# Reshaping a minibinder for an Oceanospirillales PH domain-containing protein

The surface our binder covers is a stretch of beta strands bordered by loops, with aromatic and charged side chains exposed. It belongs to a PH domain-containing protein from Oceanospirillales.

Target sequence, possibly a single domain: MMSDETTRHPDIEIYIKSRSLEQILAWLEQLSESLQAVETAGSTHHLSCIIKGQTIPVMIHERALGKAWTSLWFRSDATPWERDLDCAEEASRALDTQVRCIVSGWEDGDDPDEWWRIENGNTEKISWRTE

Starting minibinder, 94 residues: MKKLTKKQKEVLEKIKELKEKKEYPEMFKLAAEYALKNPKDVEFIAEIGKLFIKHKNKRFRRLARMPLSPEQMAFKLMRLLYRYNYYHGIKYKV

In silico complex, binder last:
Amino acid sequence: MMSDETTRHPDIEIYIKSRSLEQILAWLEQLSESLQAVETAGSTHHLSCIIKGQTIPVMIHERALGKAWTSLWFRSDATPWERDLDCAEEASRALDTQVRCIVSGWEDGDDPDEWWRIENGNTEKISWRTE
Amino acid sequence: MKKLTKKQKEVLEKIKELKEKKEYPEMFKLAAEYALKNPKDVEFIAEIGKLFIKHKNKRFRRLARMPLSPEQMAFKLMRLLYRYNYYHGIKYKV
């Protein structure tokens, strides 16, 4: 029984550069069988989407890191992506912009400043101090 | 904390008790469950986040010290607790 604890991320979070809420919602609409706004509190938007029959809570936080970055968080392991990086690569292609996601940092001792940067089909590791 | 509801006081007291006993998986689970069920309670969730100021994990310590708005703190805390519990809950299971 090979380890299943590190093969699929329990959720998906990406940071999208310089794209409007409307552009991101349009992409989510294309991904989803259904997309429904649940509530908005300032720059934070709570949504629910259905992808391949699975109900997935989604949160969008505009200006999550300075003015340029919007975070998109799928709060479920039932997304179509195994890892944040898989989603980030797809989003970068679909939205034609730079996307970033955390390399690691969820276990004690991990480097919280280590990120993947995806842009123009290129994926590279960077140091990004966001906190 | 001025003006905490009875429910908020009970939750905070339990979280502090778990922190004192160093029962971190249960502490984090309770904090995450509350935050996810009460997403509009941003000011209280932000106060919960400050309880992690001395935690060994660097992400929690940074979060607790940042001058964040209650909305930003609540969002970052919910995200951090969700994935942290996943990885550490597995390690703390019997």
């Amino acid at each position: 029984m090979m380890s299943d604890e590190t093969t699929r991320h329990p959720d998906i979070e990406i940071y999208i550069k310089s794209r409007s809420l409307e552009q991101i919602l349009a992409w989510l609409e294309q991904l989803s069988e259904s997309l429904q706004a649940v509530e908005t509190a300032g720059s934070t938007h709570h949504l629910s989407c259905i992808i391949k029959g699975q109900t997935i809570p989604v949160m969008i936080h505009e200006r999550a890191l300075g003015k340029a970055w919007t975070s998109l968080w799928f709060r479920s392991d039932a997304t179509p992506w195994e890892r944040d990086l898989d989603c980030a690569e797809e989003a970068s292609r679909a939205l034609d912009t730079q996307v970033r996601c955390i390399v690691s940092g969820w276990e004690d001792g991990d480097d919280p400043d280590e990120w993947w940067r995806i842009e123009n089909g290129n994926t590279e590791k960077i140091s990004w101090r966001t906190e | 904390m001025k003006k905490l509801t009875k429910k908020q006081k009970e939750v905070l007291e339990k979280i502090k008790e778990l922190k004192e006993k160093k029962e971190y998986p249960e502490m984090f689970k309770l904090a995450a469950e509350y935050a996810l069920k009460n997403p509009k309670d941003v000011e209280f969730i932000a106060e919960i986040g400050k309880l992690f100021i001395k935690h060994k994990n660097k992400r929690f310590r940074r979060l607790a010290r940042m001058p964040l708005s209650p909305e930003q703190m609540a969002f970052k805390l919910m995200r951090l607790l969700y994935r942290y519990n996943y990885y550490h809950g597995i390690k703390y299971k019997v």

All structures and effects on binding described here are computed predictions, not laboratory measurements. Each mutant is compared with the parent sequence, the best design so far.

## Mutant 1: R83Y

Would R83Y, in binder helix 5, be a predicted gain or loss for binding?

Result: A large predicted loss. R83 forms salt bridges with target D11 and D84, hydrogen-bonds to D11's backbone, and rests against P10 and W106. Tyrosine lacks the charge, which may explain why this mutant cannot be placed reliably on the target.

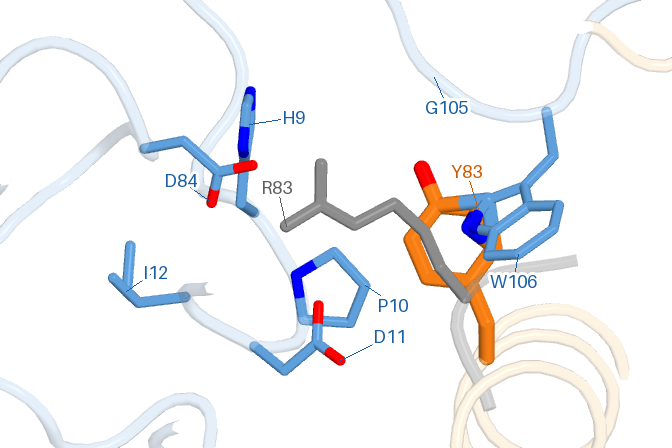
R83Y, with the old side chain gray, the new one orange, and target residues including D11, D84 and W106 blue. In every panel, a dashed line is a polar contact in that particular model; a bond that most other predictions lack is treated as absent in the text.

## Mutant 2: Y87L

Weaker or stronger in prediction: the binder with Y87L in helix 5?

Result: Neither; modelled binding is about the same. Leucine keeps tyrosine's contact with target W106 and adds P10, suggesting that nonpolar packing suffices here. The parent sequence keeps Y87.

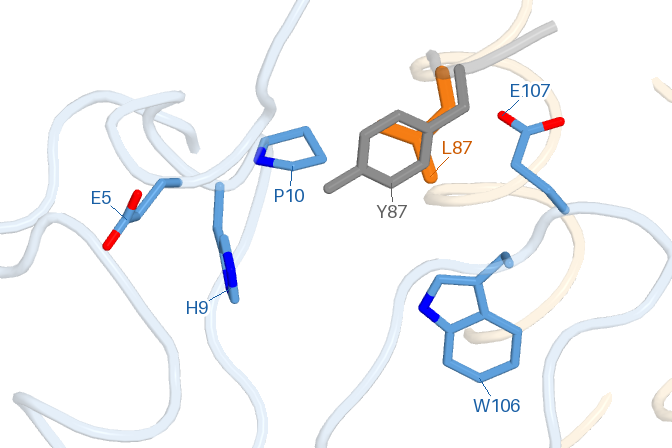
Y87L beside target P10 and W106.

## Mutant 3: R83N

What would you expect R83N to do to binding, if anything?

Result: Weaken it, the prediction says. Asparagine is polar but short and neutral, so it cannot reproduce the salt bridges to target D11 and D84. No dependable bound arrangement emerges.

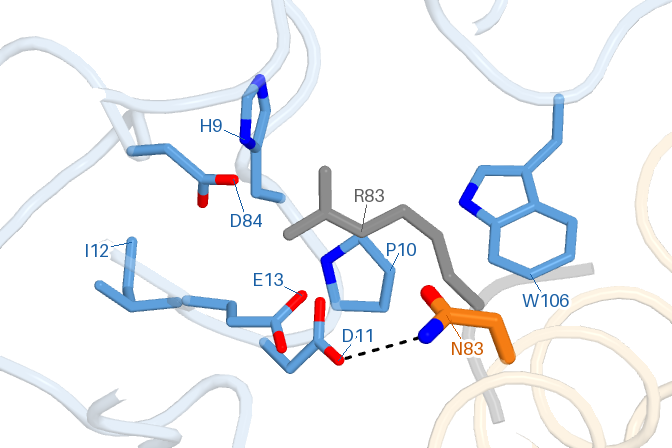
R83N near target D11, E13 and D84.

## Mutant 4: R83V

Is the nonpolar replacement R83V a computed gain or loss?

Result: A computed loss. Valine still touches target P10 and W106 but gives up the bonds to D11 and D84. Packing alone appears insufficient beside these acids.

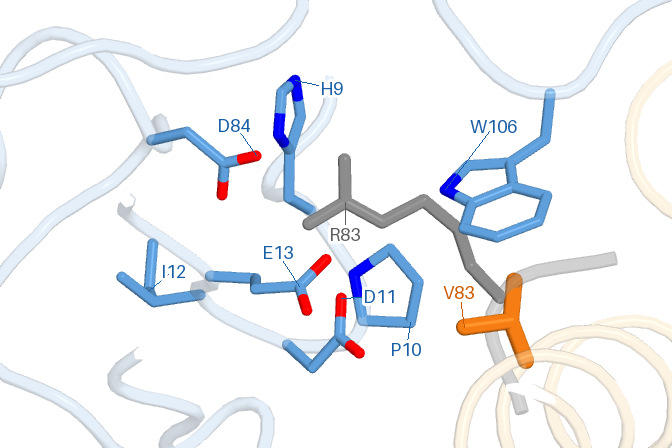
R83V among target P10, D11, D84 and W106.

## Mutant 5: M78L

Should we expect weaker or stronger binding with M78L in helix 5?

Result: Neither; the prediction hardly moves. The shorter leucine stays against target W73 and lets go of M59, a contact that seems dispensable. M78 is retained.

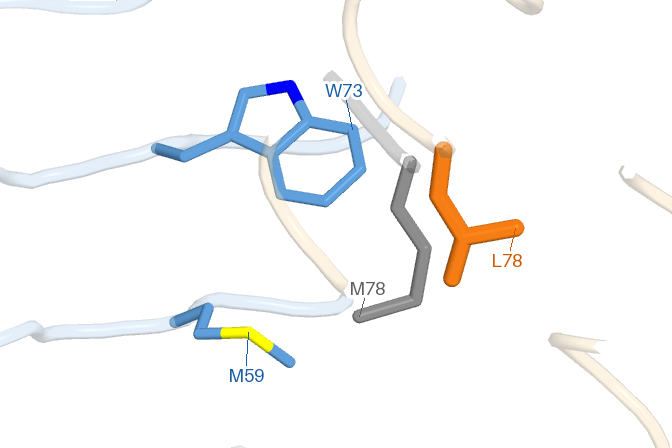
M78L with target M59 and W73.

## Mutant 6: K40F and R79K

What do you expect from K40F, in a binder loop, together with R79K in helix 5?

Result: Much stronger predicted binding, and this becomes the parent sequence. F40 trades a salt bridge with target E39 for packing across E39, T40, A41 and H46, a surface that plausibly suits a flat ring.

K79 keeps the salt bridge to target E13 and the contact with W73. It loses arginine's links to target D11, D84 and W106 but gains hydrogen bonds to Y15 and S71. The replacements arrive together, so neither can take sole credit.

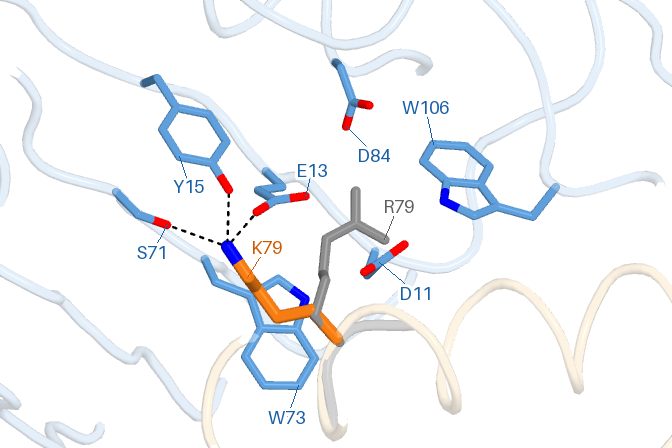
R79K amid target E13, Y15, S71 and W73.

## Mutant 7: Y82R

Would Y82R, in helix 5, be a gain or a loss for modelled binding?

Result: A modelled gain, and it joins the parent sequence. Like tyrosine, arginine lies against target W73 and R75, but it adds a salt bridge to D11 and a hydrogen bond to P10's backbone. These seem to outweigh the nearby positive charge of target R75.

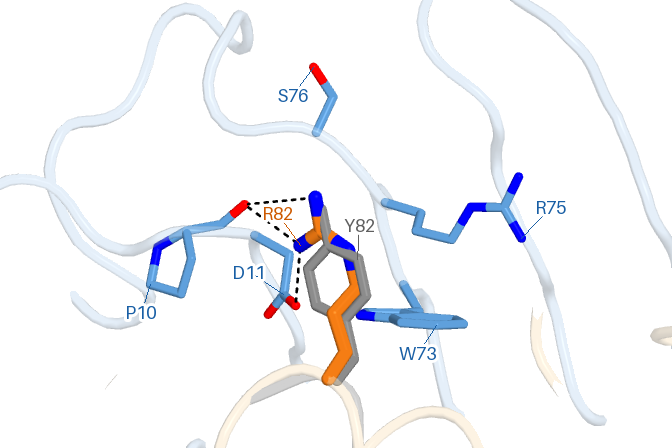
Y82R beside target P10, D11, W73 and R75.

## Mutant 8: K56P

Weaker or stronger, as computed: the binder with K56P in a loop?

Result: Computed to be weaker. Lysine's salt bridge to target D108 disappears, and proline only grazes that residue. Binder N57 also loses a hydrogen bond to the backbone of target W106, perhaps because proline constrains the loop.

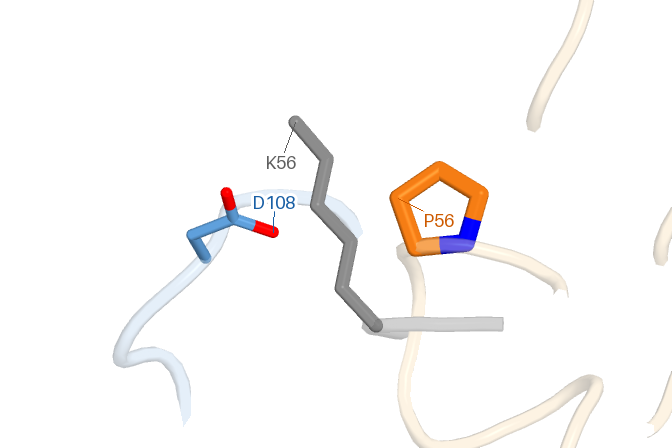
K56P opposite target D108.

## Mutant 9: L80Y

How would you expect L80Y, in helix 5, to affect binding?

Result: It is predicted to strengthen it, and is carried forward. Leucine scarcely reaches target W106, whereas tyrosine settles against it and hydrogen-bonds to E131, so both ring and hydroxyl seem useful. Binder R59 also gains contact with target W106 and a salt bridge to E131.

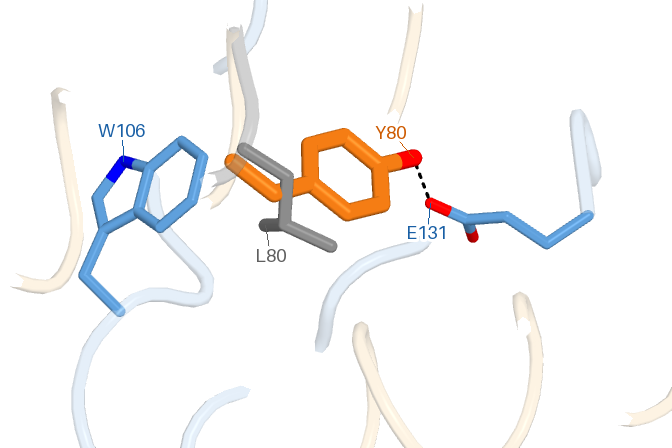
L80Y with target W106 and E131.

## Mutant 10: K56A and R83F

Are K56A and R83F together a predicted gain or loss?

Result: A large predicted loss. The replacements remove the charges that pair with target D108, D11 and D84, and the complex has no trustworthy arrangement. Earlier single mutants suggest that both could contribute.

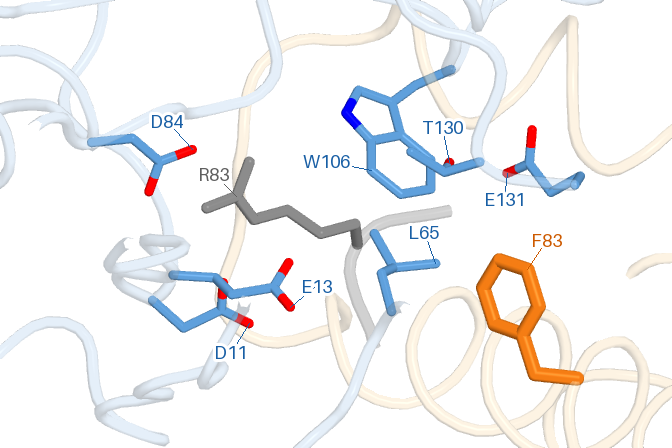
R83F, laid onto the parent sequence's pose, near target D11, D84 and W106.

## Mutant 11: F40Q and K79R

Is modelled binding weaker or stronger with F40Q and K79R?

Result: Much weaker, as modelled. Glutamine makes no lasting contact where F40 covers target E39, A41 and H46. R79 reproduces lysine's contacts with target E13, Y15 and W73, so suspicion falls on position 40, though the pair does not isolate it.

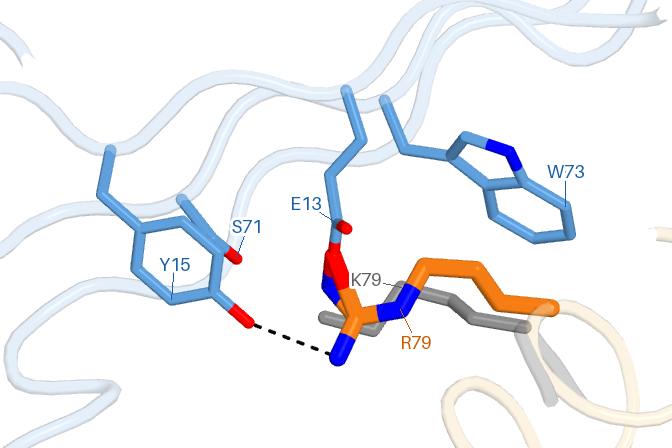
K79R among target E13, Y15, S71 and W73.

## Mutant 12: F40G and Q72F

What should we expect when F40G accompanies Q72F in helix 5?

Result: Far weaker predicted binding. F72 presses against target H61 and A64, which glutamine only brushes, while glycine leaves F40's patch uncovered. Any benefit from the new ring seems too small to offset losing the old one.

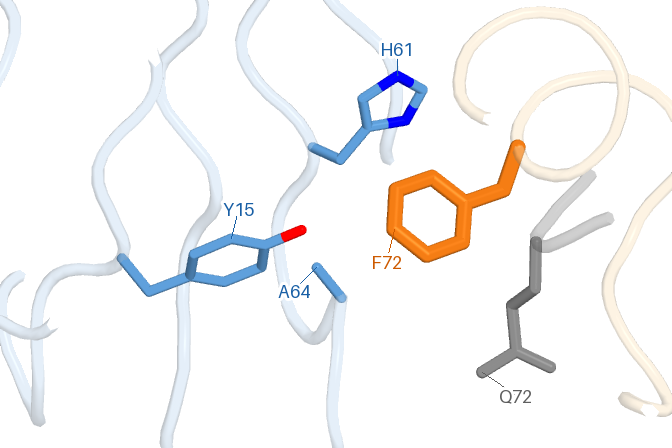
Q72F near target Y15, H61 and A64.

## Mutant 13: R83V and Y87Q

Would R83V with Y87Q be a gain or a loss for computed binding?

Result: A large computed loss. Both positions keep touching target W106 but lose P10, and valine forfeits the bonds to D11 and D84. Binder K79 picks up a salt bridge to target D11, apparently without compensating.

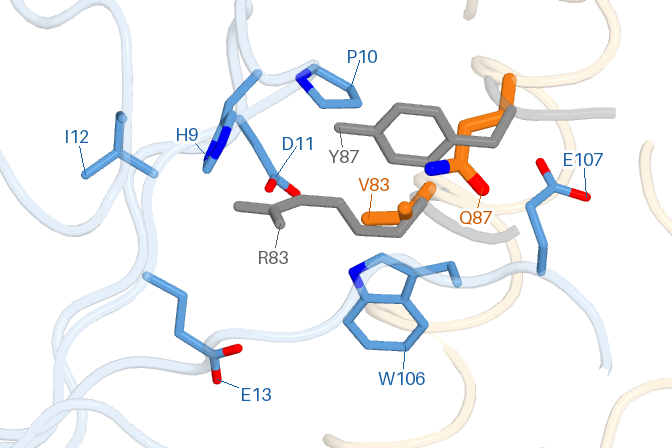
R83V and Y87Q beside target P10, D11 and W106.

## Mutant 14: R59Q and Y87H

Weaker or stronger in prediction: the binder with R59Q, in helix 4, and Y87H?

Result: Predicted to be much weaker. Q59 still touches target W106 and P112 but loses arginine's packing against I102, backbone hydrogen bonds to S104 and G105, and salt bridge to E131. H87 keeps target W106 but loses P10. Position 59 is the likelier cause, although both change.

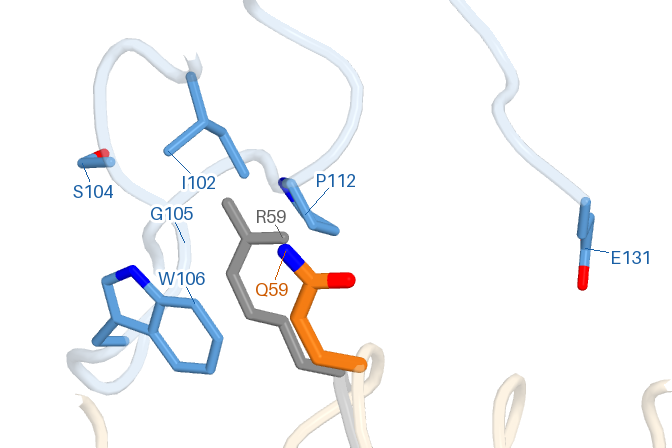
R59Q amid target I102, S104, G105, W106 and E131.

## Mutant 15: P39E

What, if anything, would you expect the loop replacement P39E to do?

Result: Weaken binding, according to the prediction. Proline has no persistent target contact, while glutamate forms a salt bridge with target R75. However, binder R59 loses its links to target G105 and E131. Proline's rigidity may help position the binder.

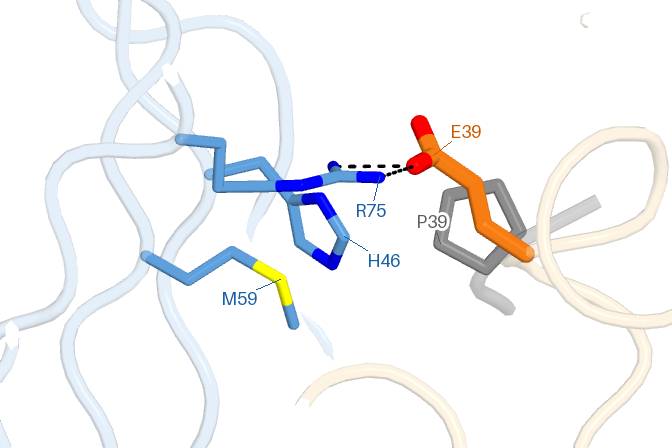
Binder P39E near target H46, M59 and R75.

## Mutant 16: K58W and R62W

Do K58W and R62W, both in helix 4, bring a modelled gain or loss?

Result: A large modelled loss. W58 touches target P112 as lysine does. W62 keeps target E131 but loses R129 and the salt bridge to D113. Binder K56 and N57 also lose their bonds to target D108. Bulky, neutral rings may fit this acidic loop poorly.

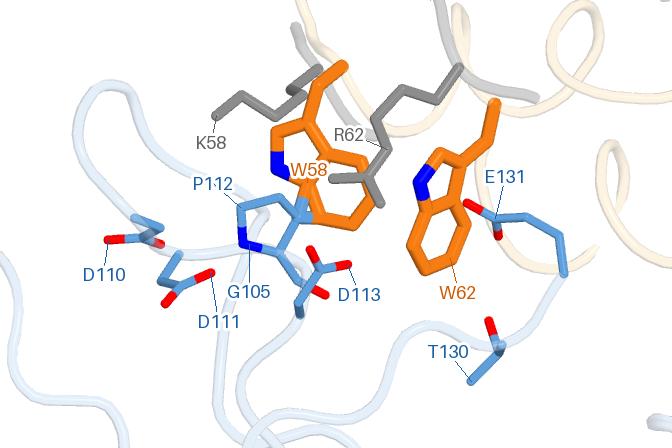
K58W and R62W beside target P112, D113 and E131.

## Mutant 17: K58R and M78F

Is computed binding weaker or stronger with K58R and M78F?

Result: Much weaker, as computed. R58 preserves the contact with target P112, and F78 keeps target W73 while adding R75. Other contacts shift, and binder R59 loses its salt bridge to target E131, but nothing clearly explains so large a drop.

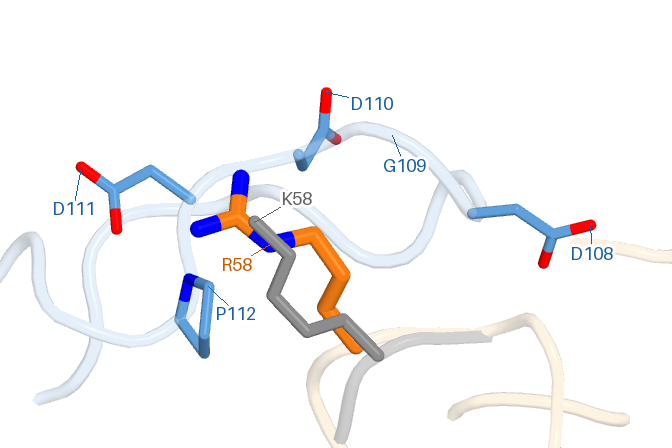
K58R along the target loop from D108 to P112.

## Mutant 18: V42K

What effect on binding would you expect from V42K in helix 3?

Result: A large predicted weakening. Neither side chain consistently touches the target, yet nearby binder F40 loses contact with target E39 and H46. A long, charged replacement may disturb the local structure that holds that ring in place.

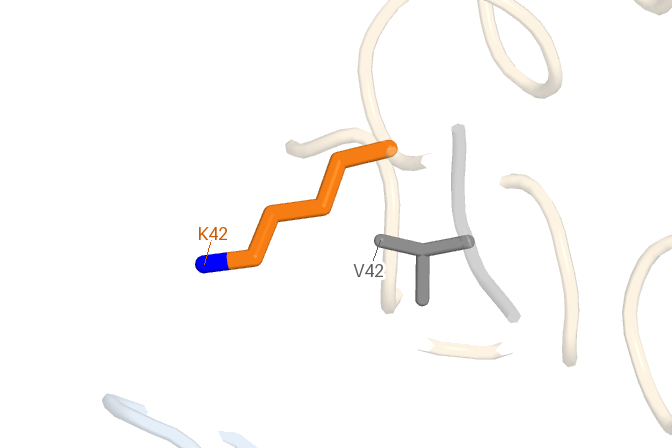
V42K, with no target residue close enough to be drawn.

## Mutant 19: K56P

With Y80 now in the parent sequence, is K56P a predicted gain or loss?

Result: A large predicted loss. The salt bridge to target D108 goes again, this time with the hydrogen bonds from binder N57 to target D108 and from binder R59 to the backbone of target G105. Lost charge and altered loop shape may both matter.

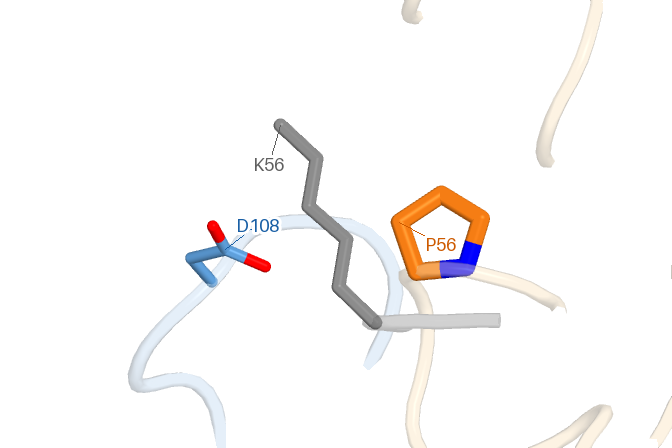
K56P beside target D108.

## What this target wants from a binder

The best design is mutant 9, which carries K40F, R79K, L80Y and Y82R and is predicted to bind far better than the starting design.

Final sequence: MKKLTKKQKEVLEKIKELKEKKEYPEMFKLAAEYALKNPFDVEFIAEIGKLFIKHKNKRFRRLARMPLSPEQMAFKLMKYLRRYNYYHGIKYKV

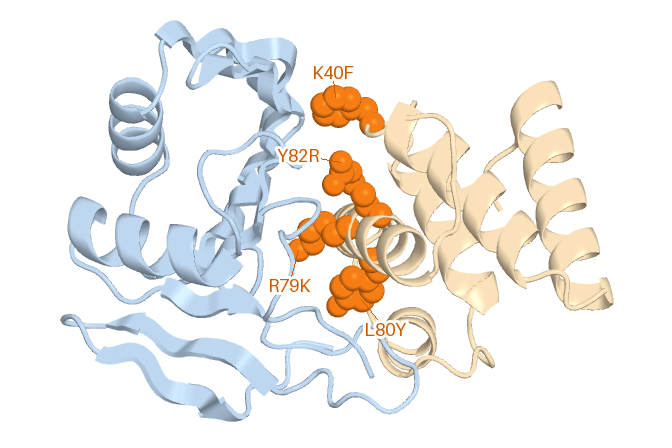
The final complex, with the target pale blue, the binder pale orange, and side chains that differ from the start as orange spheres.

The predictions favor positive side chains facing the target's acids. On binder helix 5, R83 pairs with target D11 and D84, R82 with target D11, and K79 with target E13. In and beside helix 4, binder K56, R59 and R62 meet target D108, E131 and D113, respectively.

They also favor well-placed rings: binder F40 over target E39, A41 and H46, and binder Y80 against target W106, with its hydroxyl reaching E131. Leucine is tolerated at binder positions 78 and 87. Binder E71 hydrogen-bonds to target S43 and T44, and binder F75 covers target M59, H61 and W73, though neither position is varied here.

The predictions argue against neutral replacements for binder R83, proline at 56, glutamate at 39 and lysine at 42. Pairs of replacements that remove binder F40, R59 or R62 also fare badly, as does K58R with M78F. An added contact is no guarantee of better predicted binding, so judge each replacement by what the rest of the interface keeps.